# Substitutions in a helical minibinder against an SRPBCC family protein

A tryptophan, followed directly by two phenylalanines, sat at one edge of this site on an SRPBCC family protein from Actinomycetes. Arginines lay further along the same helical stretch, with loops alongside. The binder was a 63-residue minibinder that faced this surface with two helices.

Target sequence: MYRMVQRISARGRTDAPPSVVYALLRDGASWPRWSPLGSFTLLKEASDGDEGLGALRQFRTGRTTSCEEVVELVPDRRFSYALKSGLPLRGYRADVDLTALPEAEGGGTEIHWHSTFRPKVPGTGWFFRRVLGRFLVRMVDGLVAYTAGKREAEDHAQ

Starting binder: NEKEFQREKLKPIAAWFLEVFSELLQEVINMAKAGKDRDEVLKKARHYLIGASQFYETVLKPQ

Structure prediction before any mutation:
């Protein structure tokens, strides 16, 4: 089936607590500082006036303008978004799951970033799986590196 | 300075693309050398070329 669902996944560990990682995921403007994604624009605020459920977040990377909708939030545990445009894909959804690591093992967070999608053009799914798999690894590695040594979410933004 | 920012963002992406594309081409070459079904080898090559072209046009192509 040339339009089979493709699945990609990346994992990483940081010494930052889940609240710090979650806050960065919720902060679209931060993503260019720790990920391969480019210039950020908030296209549409959530009904509660921030980057909550239904917010549309845009990233411009080279010629690509990707637009993502925030579709699921579980504080400090899950951040999920759906790609609305920007790549020749259908049904792209990403879930970023955060698991607190035991304090006996030094604490911190395990990040599990995983996505599913179908190709828009039949037969191209395996190519996009390979390339986007590399993207996911870079997303996780960037977030791990950016949070290294951070112990609390910054509260100066309030 | 936006031009420079975008160039720095695209550099690693271009490298990743070339690495992936090289690996996929080698897979097709190995299939052909192993005597795999000709129609299946060519179909896979076609799909990889289409995907690579889409990625280039969508992400990497200069303005």
């Amino acid at each position: 089936m040339y339009r089979m669902v493709q699945r990609i996944s990346a994992r990483g560990r940081t010494d930052a607590p889940p609240s710090v990682v979650y806050a960065l995921l919720r902060d679209g403007a931060s993503w260019p500082r720790w990920s391969p994604l480019g210039s950020f624009t908030l296209l549409k605020e959530a009904s509660d006036g921030d980057e909550g459920l239904g917010a549309l977040r845009q990233f411009r990377t080279g010629r690509t303008t990707s637009c993502e909708e925030v579709v699921e939030l579980v504080p400090d545990r899950r951040f999920s978004y759906a790609l609305k445009s920007g790549l020749p894909l259908r049904g792209y959804r990403a879930d970023v799951d955060l698991t607190a690591l035991p304090e006996a093992e030094g604490g911190g967070t395990e990040i599990h970033w995983h996505s599913t999608f179908r190709p828009k053009v039949p037969g191209t799914g395996w190519f996009f799986r390979r390339v986007l798999g590399r993207f996911l690894v870079r997303m996780v590695d960037g977030l791990v590196a950016y949070t290294a040594g951070k112990r609390e979410a910054e509260d100066h933004a309030q | 300075n936006e031009k420079e920012f975008q160039r720095e963002k695209l550099k690693p992406i271009a490298a990743w693309f070339l690495e992936v594309f090289s690996e996929l081409l080698q897979e097709v070459i190995n299939m052909a050398k192993a005597g795999k079904d000709r129609d299946e080898v060519l179909k896979k090559a076609r799909h990889y070329l289409i995907g690579a072209s889409q990625f280039y046009e969508t992400v990497l192509k200069p303005q």

All structures and outcomes here were predicted by computer, and none was checked at the bench. Each round made one substitution in the template, meaning the best design up to that point.

## Round 1: E57H

Binder Glu57, on helix 2, only grazed target Arg63. There was reason to expect that E57H made binding neither stronger nor weaker, so the template stayed. His57 made a backbone hydrogen bond with that arginine, which apparently added little.

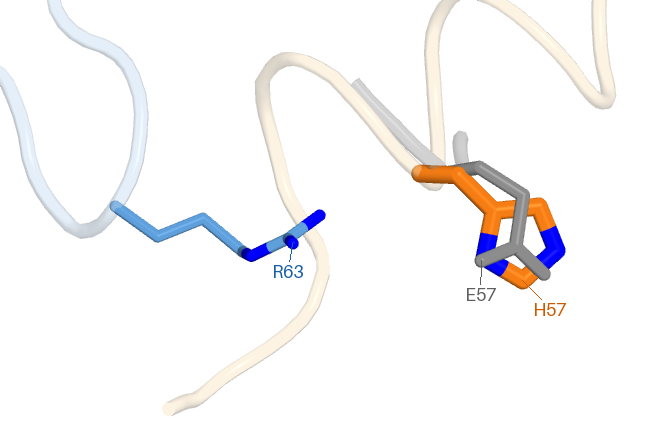
E57H beside target Arg63, with the old side chain gray, the new one orange and target residues blue. Throughout, dashed lines are the polar contacts of just the one model drawn; the description keeps to bonds found in a majority of the models.

## Round 2: K9M

Binder Lys9, on helix 1, hydrogen-bonded to the backbone of target Pro32, Ser35 and Leu37, and also lay against Pro36 and Gly38. The K9M variant was predicted to bind far more loosely and was dropped.

It could not be placed on the target with confidence. Methionine has much of lysine's length but no ammonium group to donate hydrogen bonds to backbone carbonyls, which was probably what this loop required.

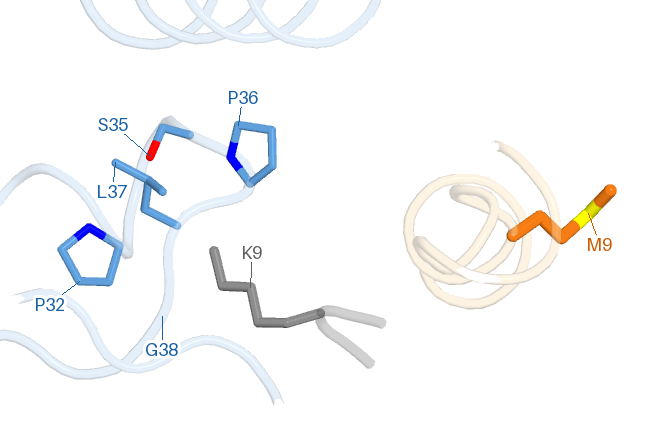
K9M laid onto the template's pose, with target Pro32 and Ser35 through Gly38.

## Round 3: E19K

Binder Glu19, on helix 1, formed a salt bridge with target Arg134. With E19K, predicted affinity showed no real departure from the template, which was retained. Lys19 had no lasting target contact. The bridge seemed dispensable, perhaps because binder Glu23 also paired with that arginine.

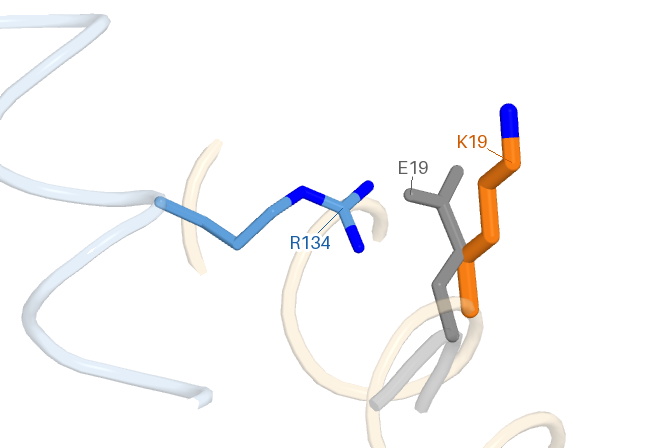
E19K next to target Arg134.

## Round 4: Q6S

Binder Gln6, on helix 1, hydrogen-bonded to target Ser39 and to the backbone of Arg60 and Gly62. Were the binder to take on Q6S, the expected result would be a large loss of binding, so it was set aside.

No reliable bound arrangement emerged. Serine's lone hydroxyl was probably too short in reach to replace an amide that linked separate stretches of the target.

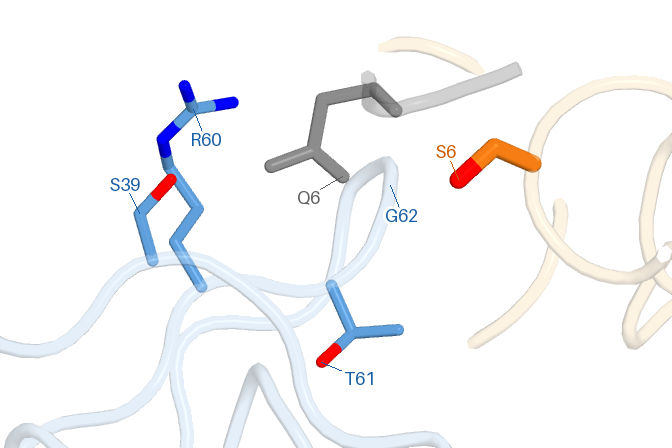
Q6S laid onto the template's pose, with target Ser39, Arg60, Thr61 and Gly62.

## Round 5: F55N

Binder Phe55, on helix 2, rested against target Phe127 and Val131. Following F55N, modelled binding was sharply reduced, and the phenylalanine stayed.

The variant's position on the target was uncertain. A small polar amide likely covered this hydrophobic patch poorly, and burying it without hydrogen-bond partners would be costly.

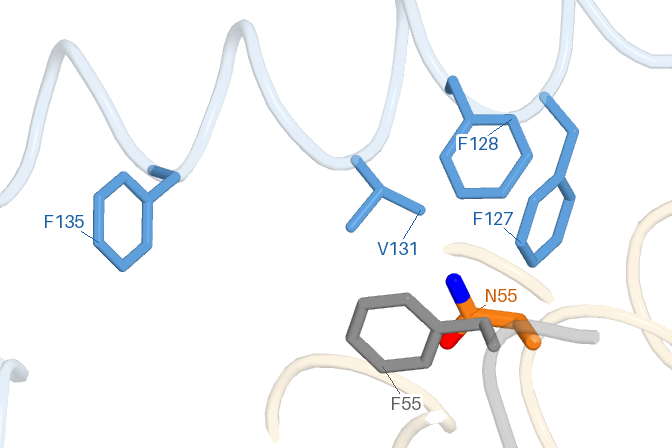
F55N with target Phe127, Phe128, Val131 and Phe135.

## Round 6: Q63D

The binder's last residue, Gln63, leaned on the target's Arg63. The call for Q63D was that predicted binding stayed flat, and the template was unchanged. Asp63 formed a salt bridge with the arginine, but at a chain end, mobility and competition from water may have cancelled the benefit.

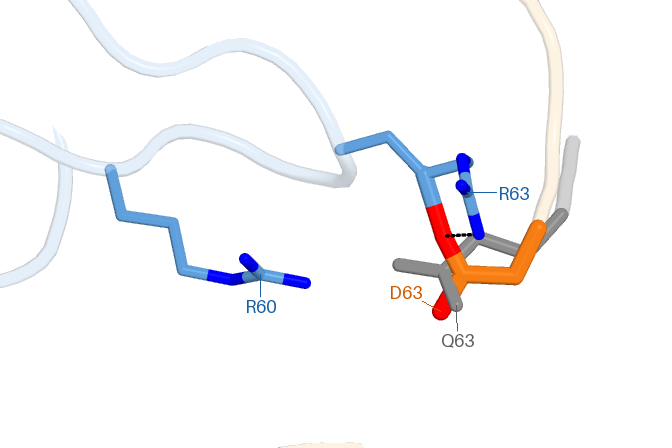
Q63D with target Arg60 and Arg63.

## Round 7: H47G

Binder His47, on helix 2, sat against target Gly123. There was reason to expect that H47G made binding stronger, and the variant became the template.

Gly47 only brushed target Gly123 and Thr124. Glycine usually costs a helix some stability, so one plausible reading was that removing the bulky ring let helix 2 settle better against the target. The contacts alone did not establish this.

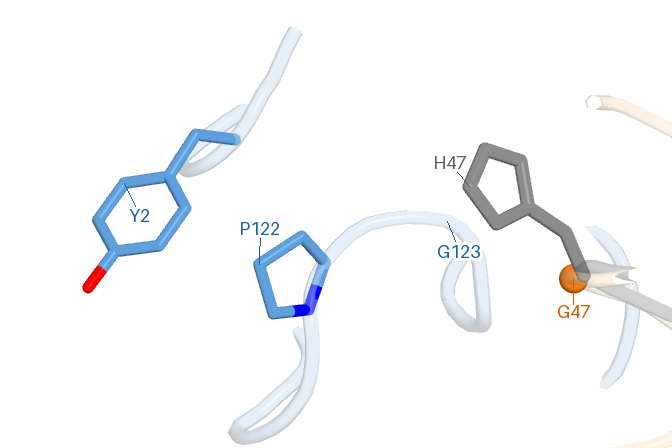
H47G with target Tyr2, Pro122 and Gly123.

## Round 8: K9H

Binder Lys9 still hydrogen-bonded to the backbone of target Pro32, Ser35 and Leu37. The K9H variant was computed to be a much looser binder than the template and was discarded.

His9 lost those bonds and only skimmed target Thr61. Histidine is shorter than lysine and mostly neutral. Together with K9M, this suggested that the loop needed a charged donor on a long side chain.

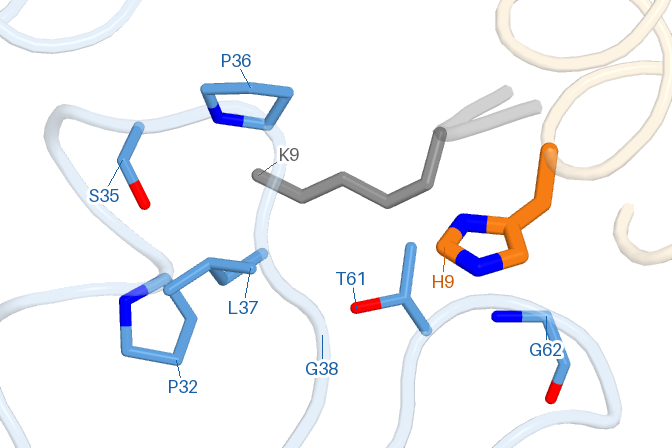
K9H with target Pro32, Ser35 through Gly38, Thr61 and Gly62.

## Round 9: Q54A

Binder Gln54, on helix 2, nestled against target Pro88, Val121 and Phe128. Predicted affinity declined with Q54A, so glutamine was retained.

Of those partners, Ala54 reached only Phe128. Binder Val59 gained a backbone hydrogen bond with target Thr64, while binder Lys61 left target Arg63. Glutamine, although polar, had probably been useful for filling space among nonpolar neighbours.

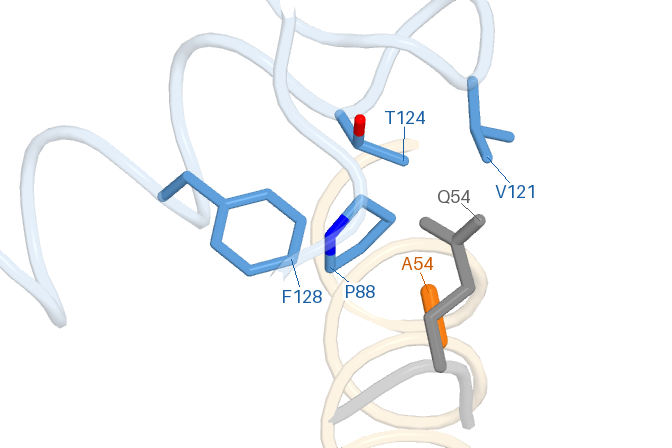
Q54A with target Pro88, Val121, Thr124 and Phe128.

## Round 10: Y48L

Binder Tyr48, on helix 2, lay against target Trp126 and Phe127. Were the binder to take on Y48L, the predicted result would be improved binding, and the substitution joined H47G in the template.

Leu48 kept both partners. Target Trp126 also gained packing from binder Leu24 and Val28 and a backbone hydrogen bond with binder Lys44, although binder Gln54 lost target Val121. The smaller leucine may have made room for the tryptophan to meet both helices.

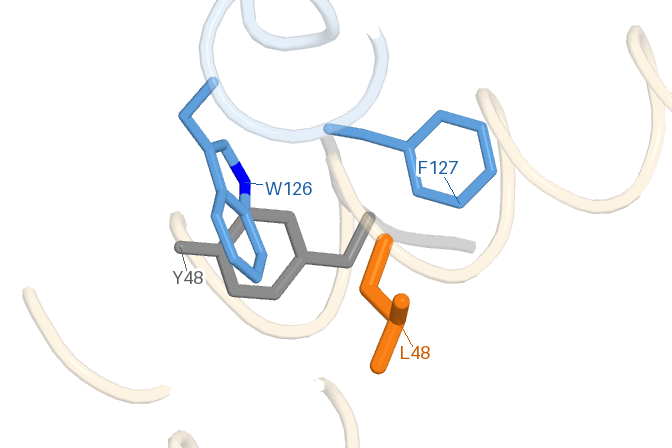
Y48L beside target Trp126 and Phe127.

## Round 11: G47D

Binder Gly47 made only glancing contact with target Gly123, Thr124, Trp126 and Phe127. Following G47D, modelled binding was essentially unaltered, and glycine stayed.

Asp47 packed against target Gly123. Elsewhere, gains that included a bridge from binder Glu19 to target Arg134 came with losses at target Trp126. Since aspartate matched glycine, the earlier improvement probably reflected the removal of histidine more than any need for glycine itself.

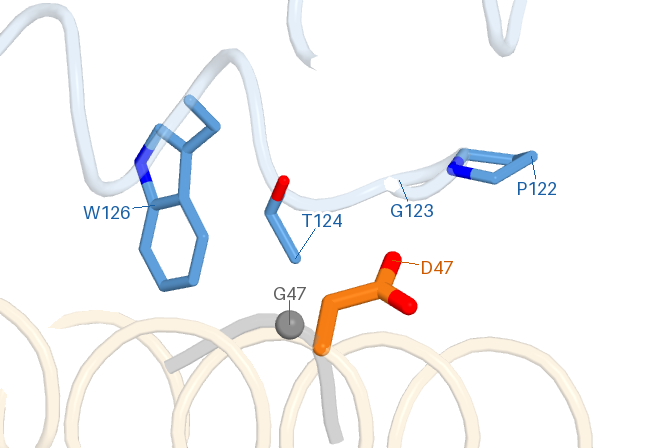
G47D with target Pro122, Gly123, Thr124 and Trp126.

## Round 12: W16D

Binder Trp16, on helix 1, covered target Val131, Arg134, Phe135 and Arg138. The call for W16D was that predicted binding went up, and it was carried forward with H47G and Y48L.

Asp16 touched both arginines and formed a salt bridge with Arg138. Binder Ile13 now reached target Phe135, binder Val20 reached target Phe127, and binder Glu19 paired with target Arg134. Binder Leu48 lost its aromatic partners, and binder Lys44 its hydrogen bond. A small acid likely suited this positively charged spot better than a large ring, while its neighbours took up the hydrophobic packing.

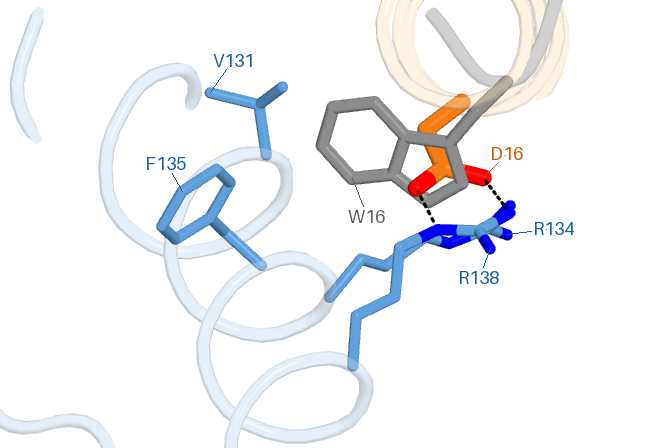
W16D with target Val131, Arg134, Phe135 and Arg138.

## Round 13: K44R

Binder Lys44, on helix 2, rested on target Trp126. There was reason to expect that K44R neither strengthened nor weakened binding, so it was not adopted. Arg44 kept the contact, while binder Gln54 lost target Phe128. Either long, positive side chain seemed adequate beside the indole ring.

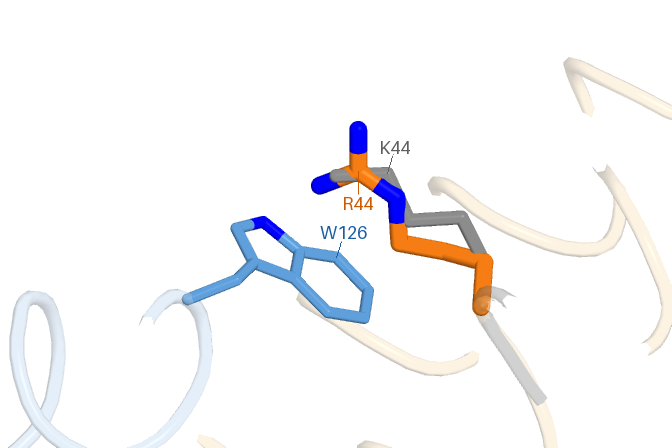
K44R next to target Trp126.

## Round 14: V20L

Binder Val20, on helix 1, contacted target Phe127, Arg130, Val131 and Arg134. The V20L variant was predicted to bind on par with the template, which stayed.

Leu20 kept only Val131 and Arg134. Other shifts went both ways: binder Asp16 gained a bridge to target Arg134, for example, while binder Glu27 lost target Trp126. These changes may simply have balanced out.

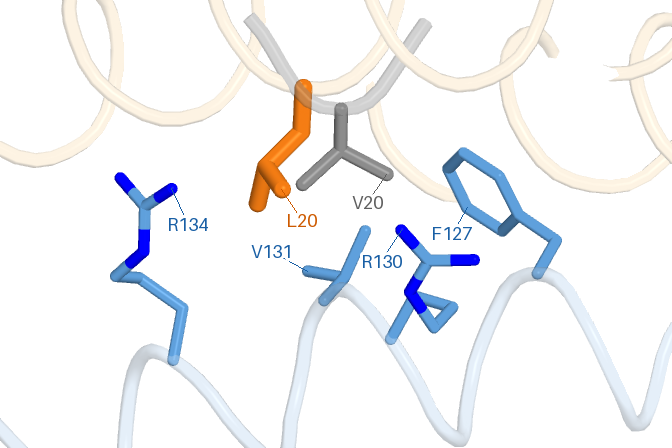
V20L with target Phe127, Arg130, Val131 and Arg134.

## Round 15: Q6N

Binder Gln6 still linked target Ser39 with the backbone of Arg60 and Gly62. Predicted affinity with Q6N remained close to that of the template, and glutamine was kept.

Asn6 hydrogen-bonded to both the side chain and backbone of target Ser39 and stayed against Arg60. Binder Glu2 and Phe5 gained packing, while binder Lys9 and Thr58 lost some hydrogen bonding. Set beside Q6S, this suggested that a shorter amide could find alternative bonds where serine could not.

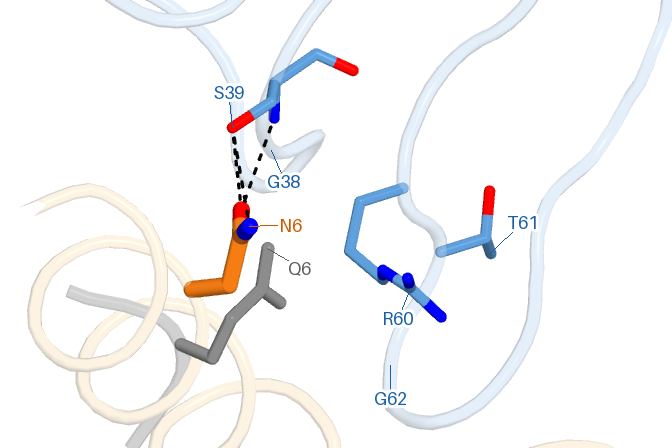
Q6N with target Gly38, Ser39 and Arg60 through Gly62.

## Round 16: L24P

Binder Leu24, within helix 1, pressed against target Trp126, Phe127 and Arg130. Were the binder to take on L24P, a severe loss of binding would be expected, so leucine remained.

Pro24 kept Trp126 and Arg130, but both it and binder Val20 lost target Phe127, and binder Glu23 lost its bridge to target Arg134. Proline lacks the backbone NH that a helix relies on, so it probably distorted this stretch.

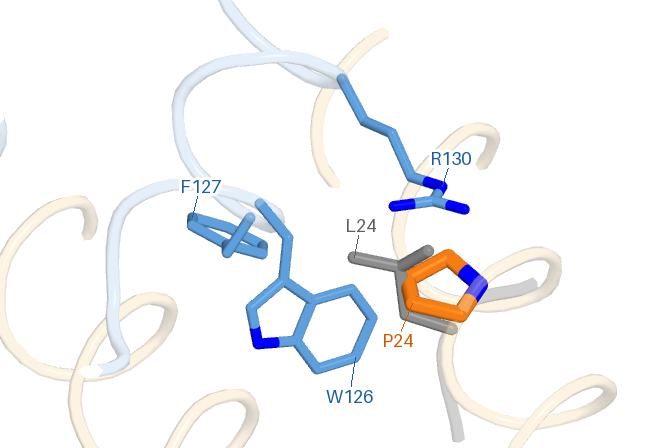
L24P with target Trp126, Phe127 and Arg130.

## Round 17: K61R

Binder Lys61, in the tail after helix 2, lay against target Arg63. Following K61R, computed binding was about the same, and the template stood.

Arg61 kept that contact, with the two positive charges close together. Binder Leu48 and Thr58 gained packing on target Phe127 and Leu87, respectively, which may have offset any repulsion.

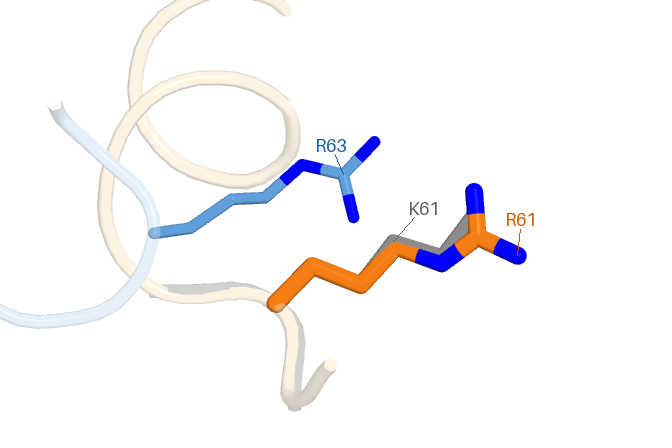
K61R beside target Arg63.

## The resulting design and what the target wants

The best design carried W16D, H47G and Y48L. It was predicted to bind far better than the start, and its interface was modelled with confidence.

Final binder: NEKEFQREKLKPIAADFLEVFSELLQEVINMAKAGKDRDEVLKKARGLLIGASQFYETVLKPQ

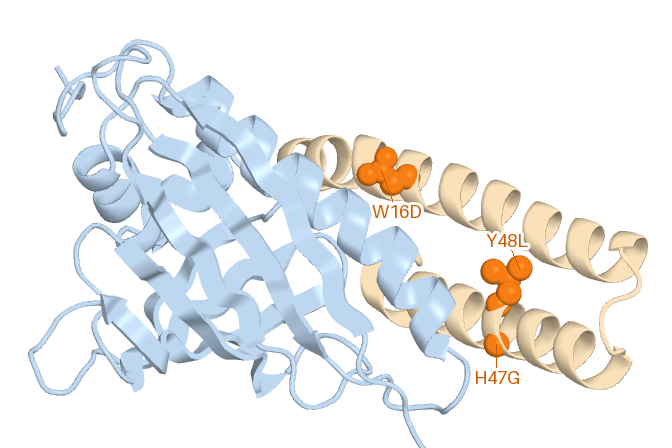
The final complex, with the target pale blue, the binder pale orange and side chains that differ from the start as orange spheres.

Near the start of helix 1, the predictions favored specific hydrogen bonding: binder Lys9 for the backbone of target Pro32, Ser35 and Leu37, and an amide, glutamine or asparagine, at binder position 6 for target Ser39. On the hydrophobic patch around target Phe127, they favored keeping binder Phe55 and Leu24, with Gln54 filling the space toward target Pro88.

Elsewhere they favored less bulk in the binder: aspartate at 16 facing target Arg138, glycine or aspartate at 47 beside target Gly123, and leucine at 48 near target Trp126. Changing the binder's salt bridges at 19 and 63 made little predicted difference, as did the swaps tried at 20, 44, 57 and 61.

The predictions argued against methionine or histidine at binder position 9, serine at 6, alanine at 54, a small polar residue at 55, and proline within the helix at 24.